# A nanobody against a Eucalyptus pectinesterase inhibitor domain protein

The starting design is a 125-residue nanobody that rests against a mostly helical face of its target, a pectinesterase inhibitor domain-containing protein from Eucalyptus, mainly through its CDR3 loop. All structures and binding outcomes here are computational estimates, and none has been measured.

Target: MLNVTTAEAADTLSYIKALVKRKVDPAEAKPLEYCAGLYSPMARLTLPLAAKALIQGRYRFADYRLAEAAMQPPTCEGRFGGAVESPLTDRNVLAHDLCAVSMDIVNQLMKG

Starting nanobody: QVQLQESGGGLVQAGGSLRLSCAASGRTSSIKSTGWFRQAPGKEREFVAAILWSSGSTKYVDSVKGRFTISRDNSKNTVYLEMNSLKPEDTAVYYCGASRFNILIEDNIKIVGYWGQGTQVTVSS

Computed backbone of the complex, before any changes:
């Protein structure tokens, strides 16, 4: 699950970077750049740390990192603010859901 | 696509009660959170109450706590707002909003993906 979640976040980061390169309108480019700033550490640091912690049986630490990661996609989505329709909504929902499913799995492991 | 339709608004005397309904149709399986918002003339739209479909967790604005109850019926894809002890300051157009994110939508009105058309609630003194 965490490998899939990390891959999805990295793919979304690449997609965002490609969109930024094509946009000349600052109203579209600035929210996308903001989102790249959220997805980059999520994919490169936060989720890999959660995966390492899970392998090591450090479930509370994995849960903490997953909760941190889970908040980045809705924060990205909110940056568009209704004035500019988000081109990332499907990807943000998927990334959030994958983090939430991963958290459910980790919580079940903590129970037993 | 998801469509939201509010109903149950009307005119009521202070101290009275109303029950609002927000019925969802279309691709409703994508909806994870629903909230009620209201807008009085000359004011900004404000949060009233929200619920998570999966857990039933709820949140309310302080001014309605103890008077309003949000609930859901998953079999009918409907969210309700039971409003008791109504006051003239509750007069507003009430809107339901729905989100694809599994987050109570109070602080993140911007993650609302679908809005209903609104239902008028008028509380006379």
């Amino acid at each position: 699950m965490l490998n899939v979640t990390t891959a999805e976040a990295a793919d979304t980061l690449s997609y965002i970077k490609a969109l930024v390169k094509r946009k000349v309108d600052p109203a579209e480019a600035k929210p996308l750049e903001y989102c790249a700033g959220l997805y980059s550490p999520m994919a490169r640091l936060t989720l890999p740390l959660a995966a390492k912690a899970l392998i090591q049986g450090r479930y509370r630490f994995a849960d903490y990192r997953l909760a941190e990661a889970a908040m980045q996609p809705p924060t990205c989505e909110g940056r568009f603010g209704g004035a500019v329709e988000s081109p990332l909504t499907d990807r943000n929902v998927l990334a959030h859901d994958l983090c939430a499913v991963s958290m459910d799995i980790v919580n079940q492991l903590m129970k037993g | 696509q998801v469509q939201l339709q509010e109903s149950g608004g009307g005119l009521v005397q202070a101290g009275g009660s109303l029950r609002l309904s927000c019925a969802a149709s279309g691709r409703t399986s994508s909806i994870k959170s629903t909230g009620w918002f209201r807008q009085a003339p000359g004011k900004e739209r404000e949060f009233v109450a929200a619920i998570l479909w999966s857990s039933g967790s709820t949140k309310y604005v302080d001014s309605v706590k103890g008077r309003f109850t949000i609930s859901r019926d998953n079999s009918k894809n409907t969210v309700y707002l039971e409003m008791n002890s109504l006051k003239p300051e509750d007069t507003a157009v009430y809107y339901c909003g729905a989100s694809r994110f599994n987050i109570l939508i109070e602080d993140n009105i911007k993650i609302v993906g679908y809005w209903g058309q609104g239902t008028q609630v008028t509380v006379s003194s």

Numbering runs sequentially along each chain. In CDR3, Phe101 nestles among target residues Pro74, Glu77, Asn92, Val93 and His96, while Ile103 lies against Pro74 and His96. Arg100 forms a salt bridge with target Asp90 and touches Val93, and Lys110 rests on target Gly78 and Gly81. From CDR1, Lys32 pairs with target Asp97.

Throughout, mutated positions belong to the nanobody and their contact partners to the target.

## R100Q + E106Q + I111M

With R100Q + E106Q + I111M, predicted binding is reduced, and the starting design remains the running best. Neutral Gln100 still touches Val93 but loses the Asp90 salt bridge, a plausible cost. Met111 packs against Pro74, which isoleucine only grazes, and position 106 makes no lasting contact either way.

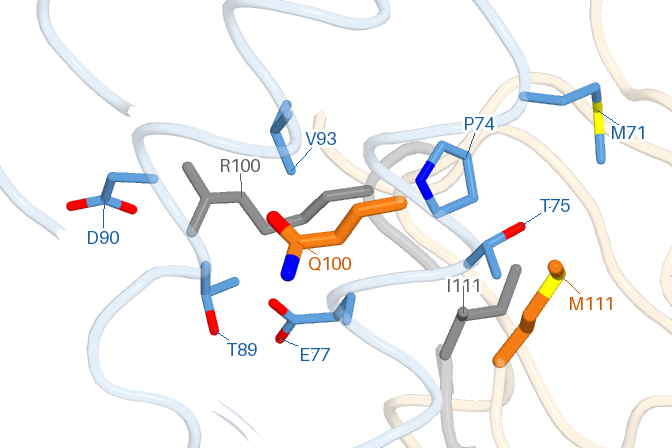
R100Q and I111M near target Pro74, Asp90 and Val93, with old side chains gray, new ones orange and target residues blue. Only one of the repeated predictions is pictured each time, with dashes for its possible hydrogen bonds; the text counts only contacts that most of the models share.

## K32R + R100E + K110R

The predicted effect of K32R + R100E + K110R is strongly negative, and no reliable pose emerges. Glu100 would put a negative charge where arginine pairs with Asp90, so repulsion may contribute.

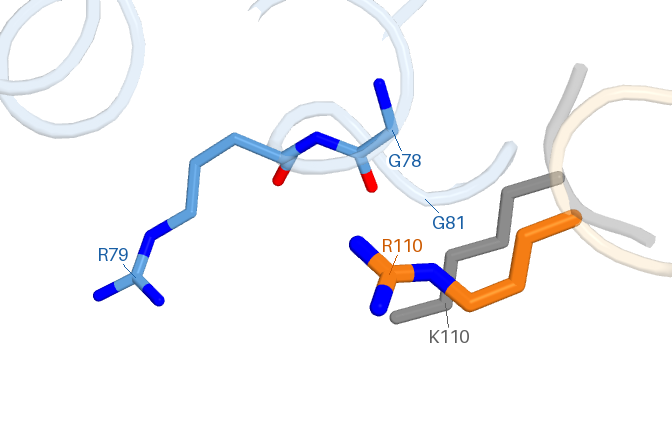
K110R overlaid on the earlier pose, beside target Gly78, Arg79 and Gly81.

## E106Q + D107G + I111M

E106Q + D107G + I111M improves predicted binding and becomes the running best. The pose shifts: Met111 now lies against Met71, Pro74 and His96, Ile105 gains Ala100 and Met103, and Gln106 brushes Ala67 and Met71. Arg100 trades its Asp90 salt bridge for packing on Thr89, Ile103 leaves Pro74, and Lys110 leaves Gly78.

Gly107 makes no steady contact, but its flexibility may help the loop settle onto this nonpolar surface. The first design shares the other two mutations, so the difference lies in adding D107G, keeping Arg100, or both.

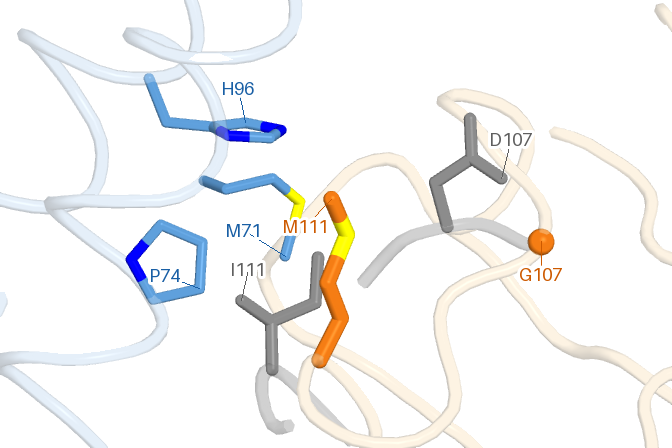
I111M and D107G with target Met71, Pro74 and His96, the old binder overlaid on the new pose.

## R100Q + N108D + I109T

Adding R100Q + N108D + I109T has a positive predicted effect, and this design takes over as the running best. Gln100 only skims Glu77, Thr89 and Val93, but with the Asp90 salt bridge already gone, arginine may now be dispensable. Asp108 touches Met71 as asparagine does, Thr109 has no steady partner, and Gln106 settles onto Met71. No single mutation can be credited.

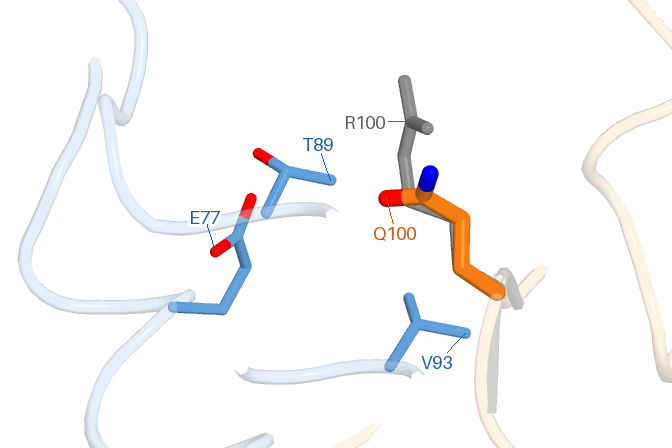
R100Q beside target Glu77, Thr89 and Val93.

## Q100T + I105R + D108K

Q100T + I105R + D108K is far inferior by the score and adopts a different pose. Thr100 hydrogen-bonds to His96, Lys108 leaves Met71 to pair with Glu85, and Arg105 reaches Gly78 and the Phe80 backbone. These polar contacts apparently cannot replace the fit of Ile105 against Ala67, Ala70, Ala100 and Met103, a nonpolar patch ill suited to a charge.

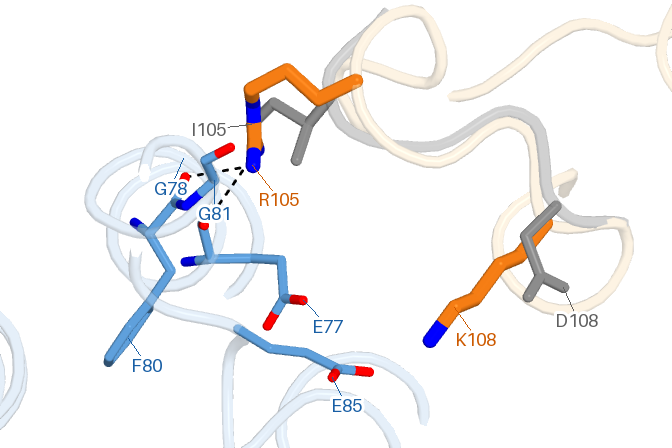
I105R and D108K near target Gly78, Phe80 and Glu85, the old binder overlaid on the new pose.

## N102Y + I105P + D108E

Predicted binding falls sharply with N102Y + I105P + D108E. Tyr102 keeps the backbone hydrogen bond that Asn102 makes to His96 and adds packing on His96 and Ala100. However, Pro105 and Glu108 lose their predecessors' contacts, and Phe101 slips off Pro73. Proline may both distort the loop and leave the nonpolar patch uncovered.

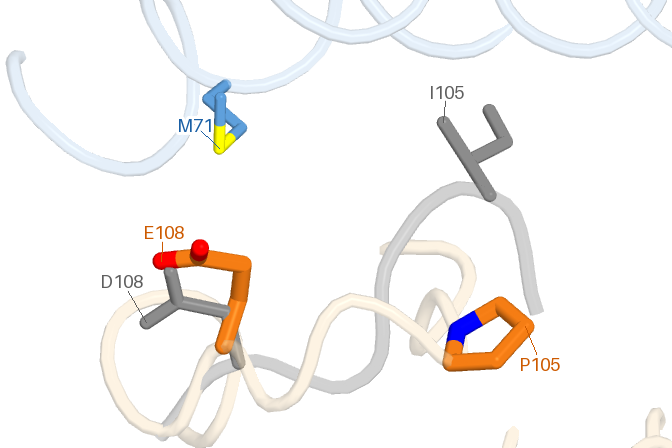
I105P and D108E with target Met71, the old binder overlaid on the new pose.

## K32G + F101W + N102S

K32G + F101W + N102S greatly reduces predicted binding and leaves the pose uncertain. Glycine cannot pair with Asp97, and tryptophan may be too bulky for the site that holds Phe101.

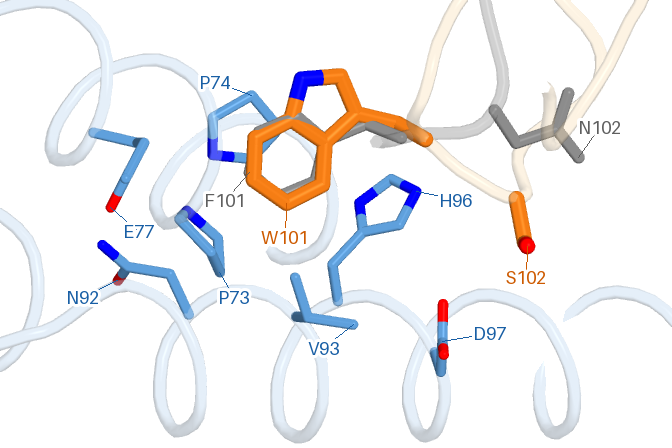
F101W and N102S near target Pro74, Val93, His96 and Asp97.

## K32N + N102V + D108N

For K32N + N102V + D108N, the predicted effect is strongly negative, with no dependable placement. Asn108 is compatible with an earlier running best, so suspicion falls more on losing the charge that pairs with Asp97, or on branched Val102 disturbing the backbone beside His96.

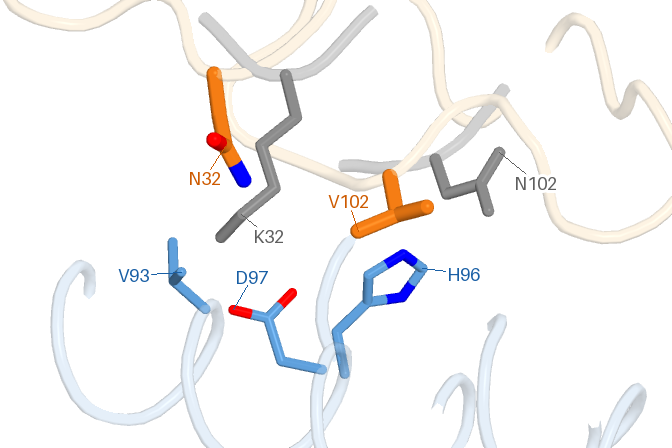
N102V and K32N near target Val93, His96 and Asp97.

## N102D + Q106E + M111I

N102D + Q106E + M111I is inferior by the score. Asp102 keeps the backbone bond to His96, Glu106 stays on Met71, and Ile111 still meets Met71 and Pro74, so the contacts do not explain the decline. Two added negative charges may be unwelcome on a face that carries Asp97.

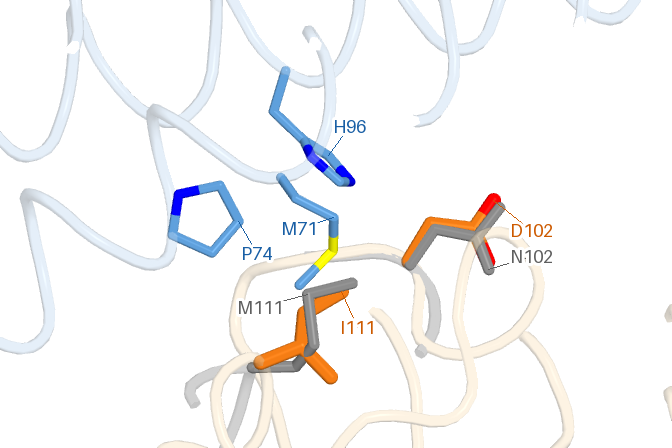
M111I and N102D with target Met71, Pro74 and His96.

## K32R + Q106Y + M111I

Under K32R + Q106Y + M111I, predicted binding is much reduced. Arg32 preserves the Asp97 salt bridge, Ile111 keeps Met71 and Pro74, and Tyr106 reaches Ala67 as well as Met71. Asp108 loses Met71, perhaps crowded out by the ring, though that hardly explains so large a drop.

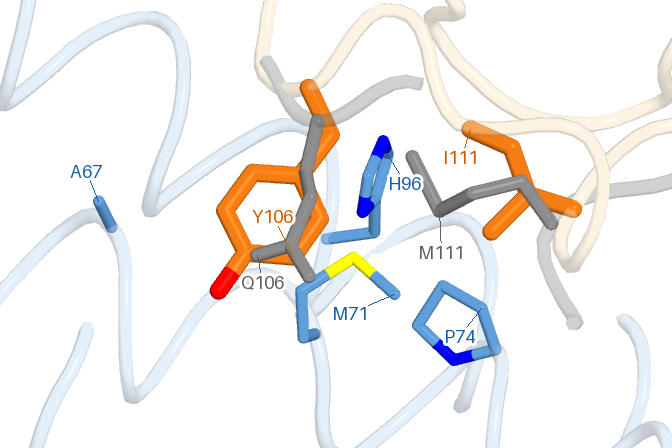
M111I and Q106Y near target Ala67, Met71 and Pro74.

## K32Y + Q100S + F101W

K32Y + Q100S + F101W ranks far below the running best and yields no trustworthy pose. Gln100 has little contact to lose, so the likelier causes are again the missing Asp97 salt bridge and the larger ring at 101.

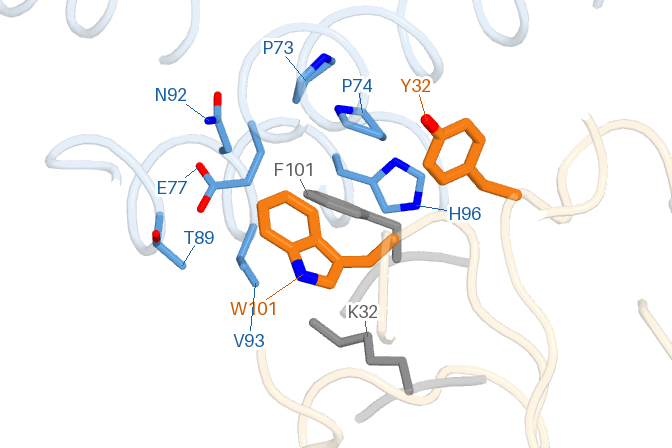
F101W and K32Y with target Pro74, Glu77, Val93 and His96.

## I105N + Q106D + M111I

I105N + Q106D + M111I has a large negative predicted effect, and its placement is unresolved. Asparagine brings a polar amide to the alanine and methionine patch that Ile105 covers, while Asp106 puts a charge beside Met71. Both seem poor chemical matches.

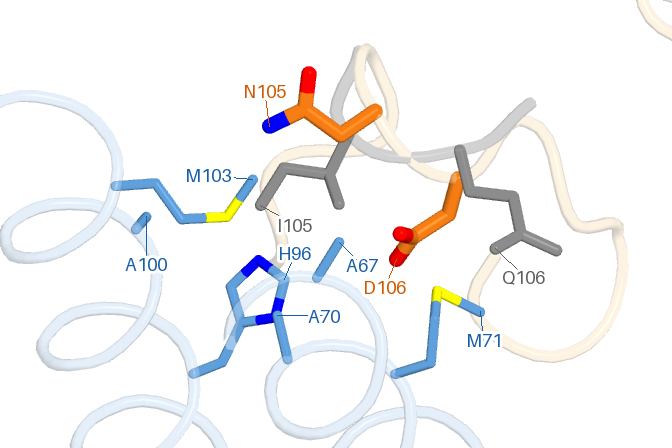
I105N and Q106D overlaid on the earlier pose, near target Ala67, Met71, Ala100 and Met103.

## Q100Y + I105F + M111N

Predicted binding drops steeply for Q100Y + I105F + M111N, again without a credible pose. Phe105 is hydrophobic but may not fit where isoleucine does, and Asn111 removes a nonpolar partner for Met71 and Pro74.

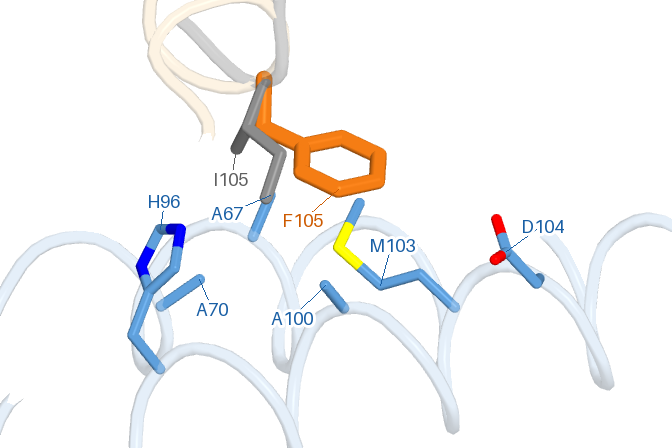
I105F overlaid on the earlier pose, among target Ala67, Ala70, Ala100 and Met103.

## F101G + I105D + Q106E

F101G + I105D + Q106E is greatly inferior by the score and finds no convincing pose. Glycine removes the ring lying between Pro74 and His96, and Asp105 would face the nonpolar patch with a charge, probably undoing both hydrophobic anchors.

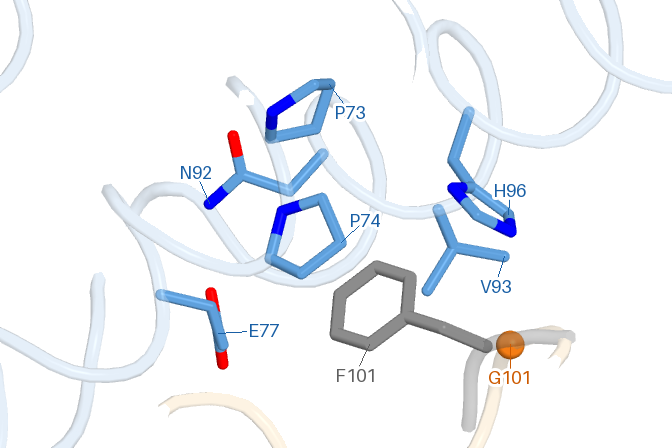
F101G overlaid on the earlier pose, with target Pro73, Pro74, Val93 and His96.

## F101I + N102Y + D108E

With F101I + N102Y + D108E, predicted binding is heavily reduced and the pose is in doubt. The earlier design carrying Tyr102 and Glu108 still has a defined pose, which hints that isoleucine cannot stand in for the flat Phe101 ring, although position 105 also differs.

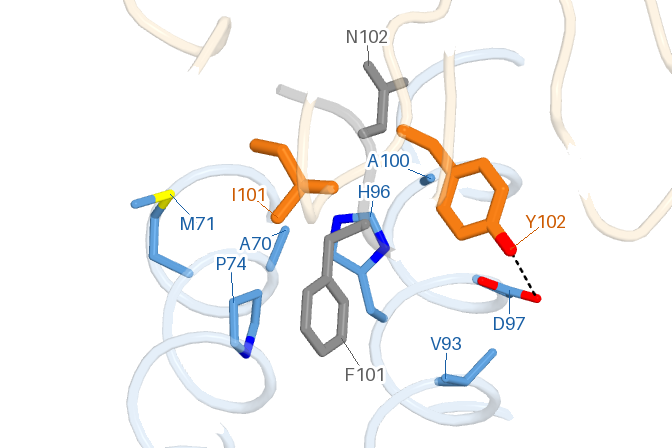
F101I and N102Y near target Pro74, Val93, His96 and Ala100.

## Q100R + Q106Y + K110F

The predicted effect of Q100R + Q106Y + K110F is negative. Arg100 pairs with Glu85 and packs against Thr89 and Val93, and Tyr106 stays on Met71. Phe110 covers Met71 and Pro74, whereas lysine merely grazes Pro74 and Thr75. Asp108 and Met111 both lose Met71, suggesting that the new rings displace existing contacts.

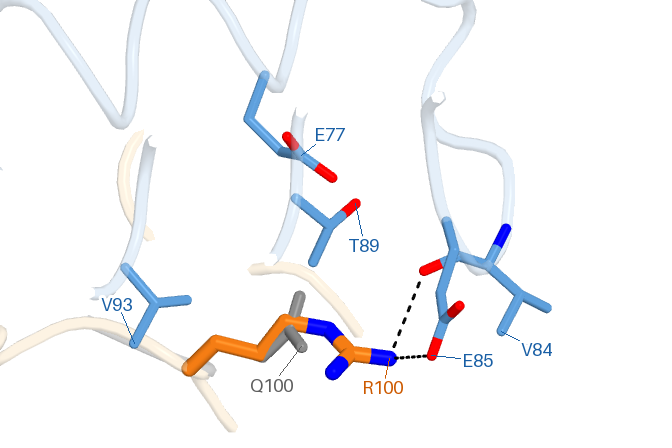
Q100R near target Glu85, Thr89 and Val93.

## The overall best design

The best design carries R100Q + E106Q + D107G + N108D + I109T + I111M, accumulated from the third and fourth designs. Its predicted binding is greatly improved over the start, and its interface is modelled with confidence.

Final nanobody: QVQLQESGGGLVQAGGSLRLSCAASGRTSSIKSTGWFRQAPGKEREFVAAILWSSGSTKYVDSVKGRFTISRDNSKNTVYLEMNSLKPEDTAVYYCGASQFNILIQGDTKMVGYWGQGTQVTVSS

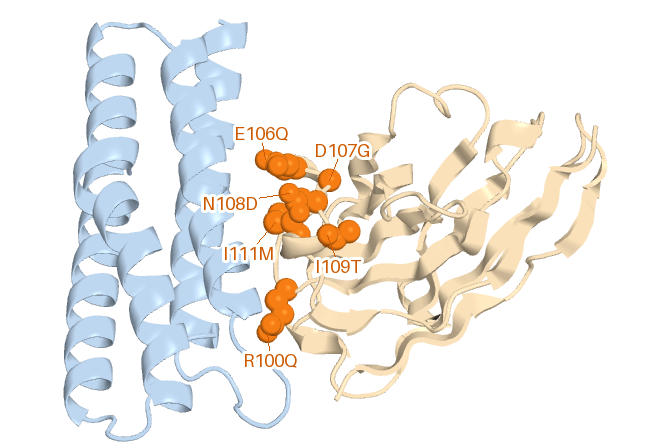
The final complex, with the target pale blue, the binder pale orange and side chains that differ from the start as orange spheres.

## What the target wants

The predictions favor two hydrophobic anchors on the nanobody: phenylalanine at 101, set among target Pro73, Pro74, Glu77, Asn92, Val93 and His96, and isoleucine at 105, covering target Ala67, Ala70, Ala100 and Met103. Lys32 supplies a positive charge for target Asp97, and Asn102 bonds through its backbone to target His96. Around target Met71, the preferred combination is Gln106, Asp108 and a flexible, nonpolar Met111 that also reaches Pro74, with glycine at 107 in the loop.

Because mutations come in groups, individual preferences remain inferences. The predictions argue against resizing residue 101, removing the charge at 32, placing polar, charged or ring-shaped side chains at 105, and crowding target Met71 with aromatics. New salt bridges to target Glu85 do not appear to repay the loss of existing packing.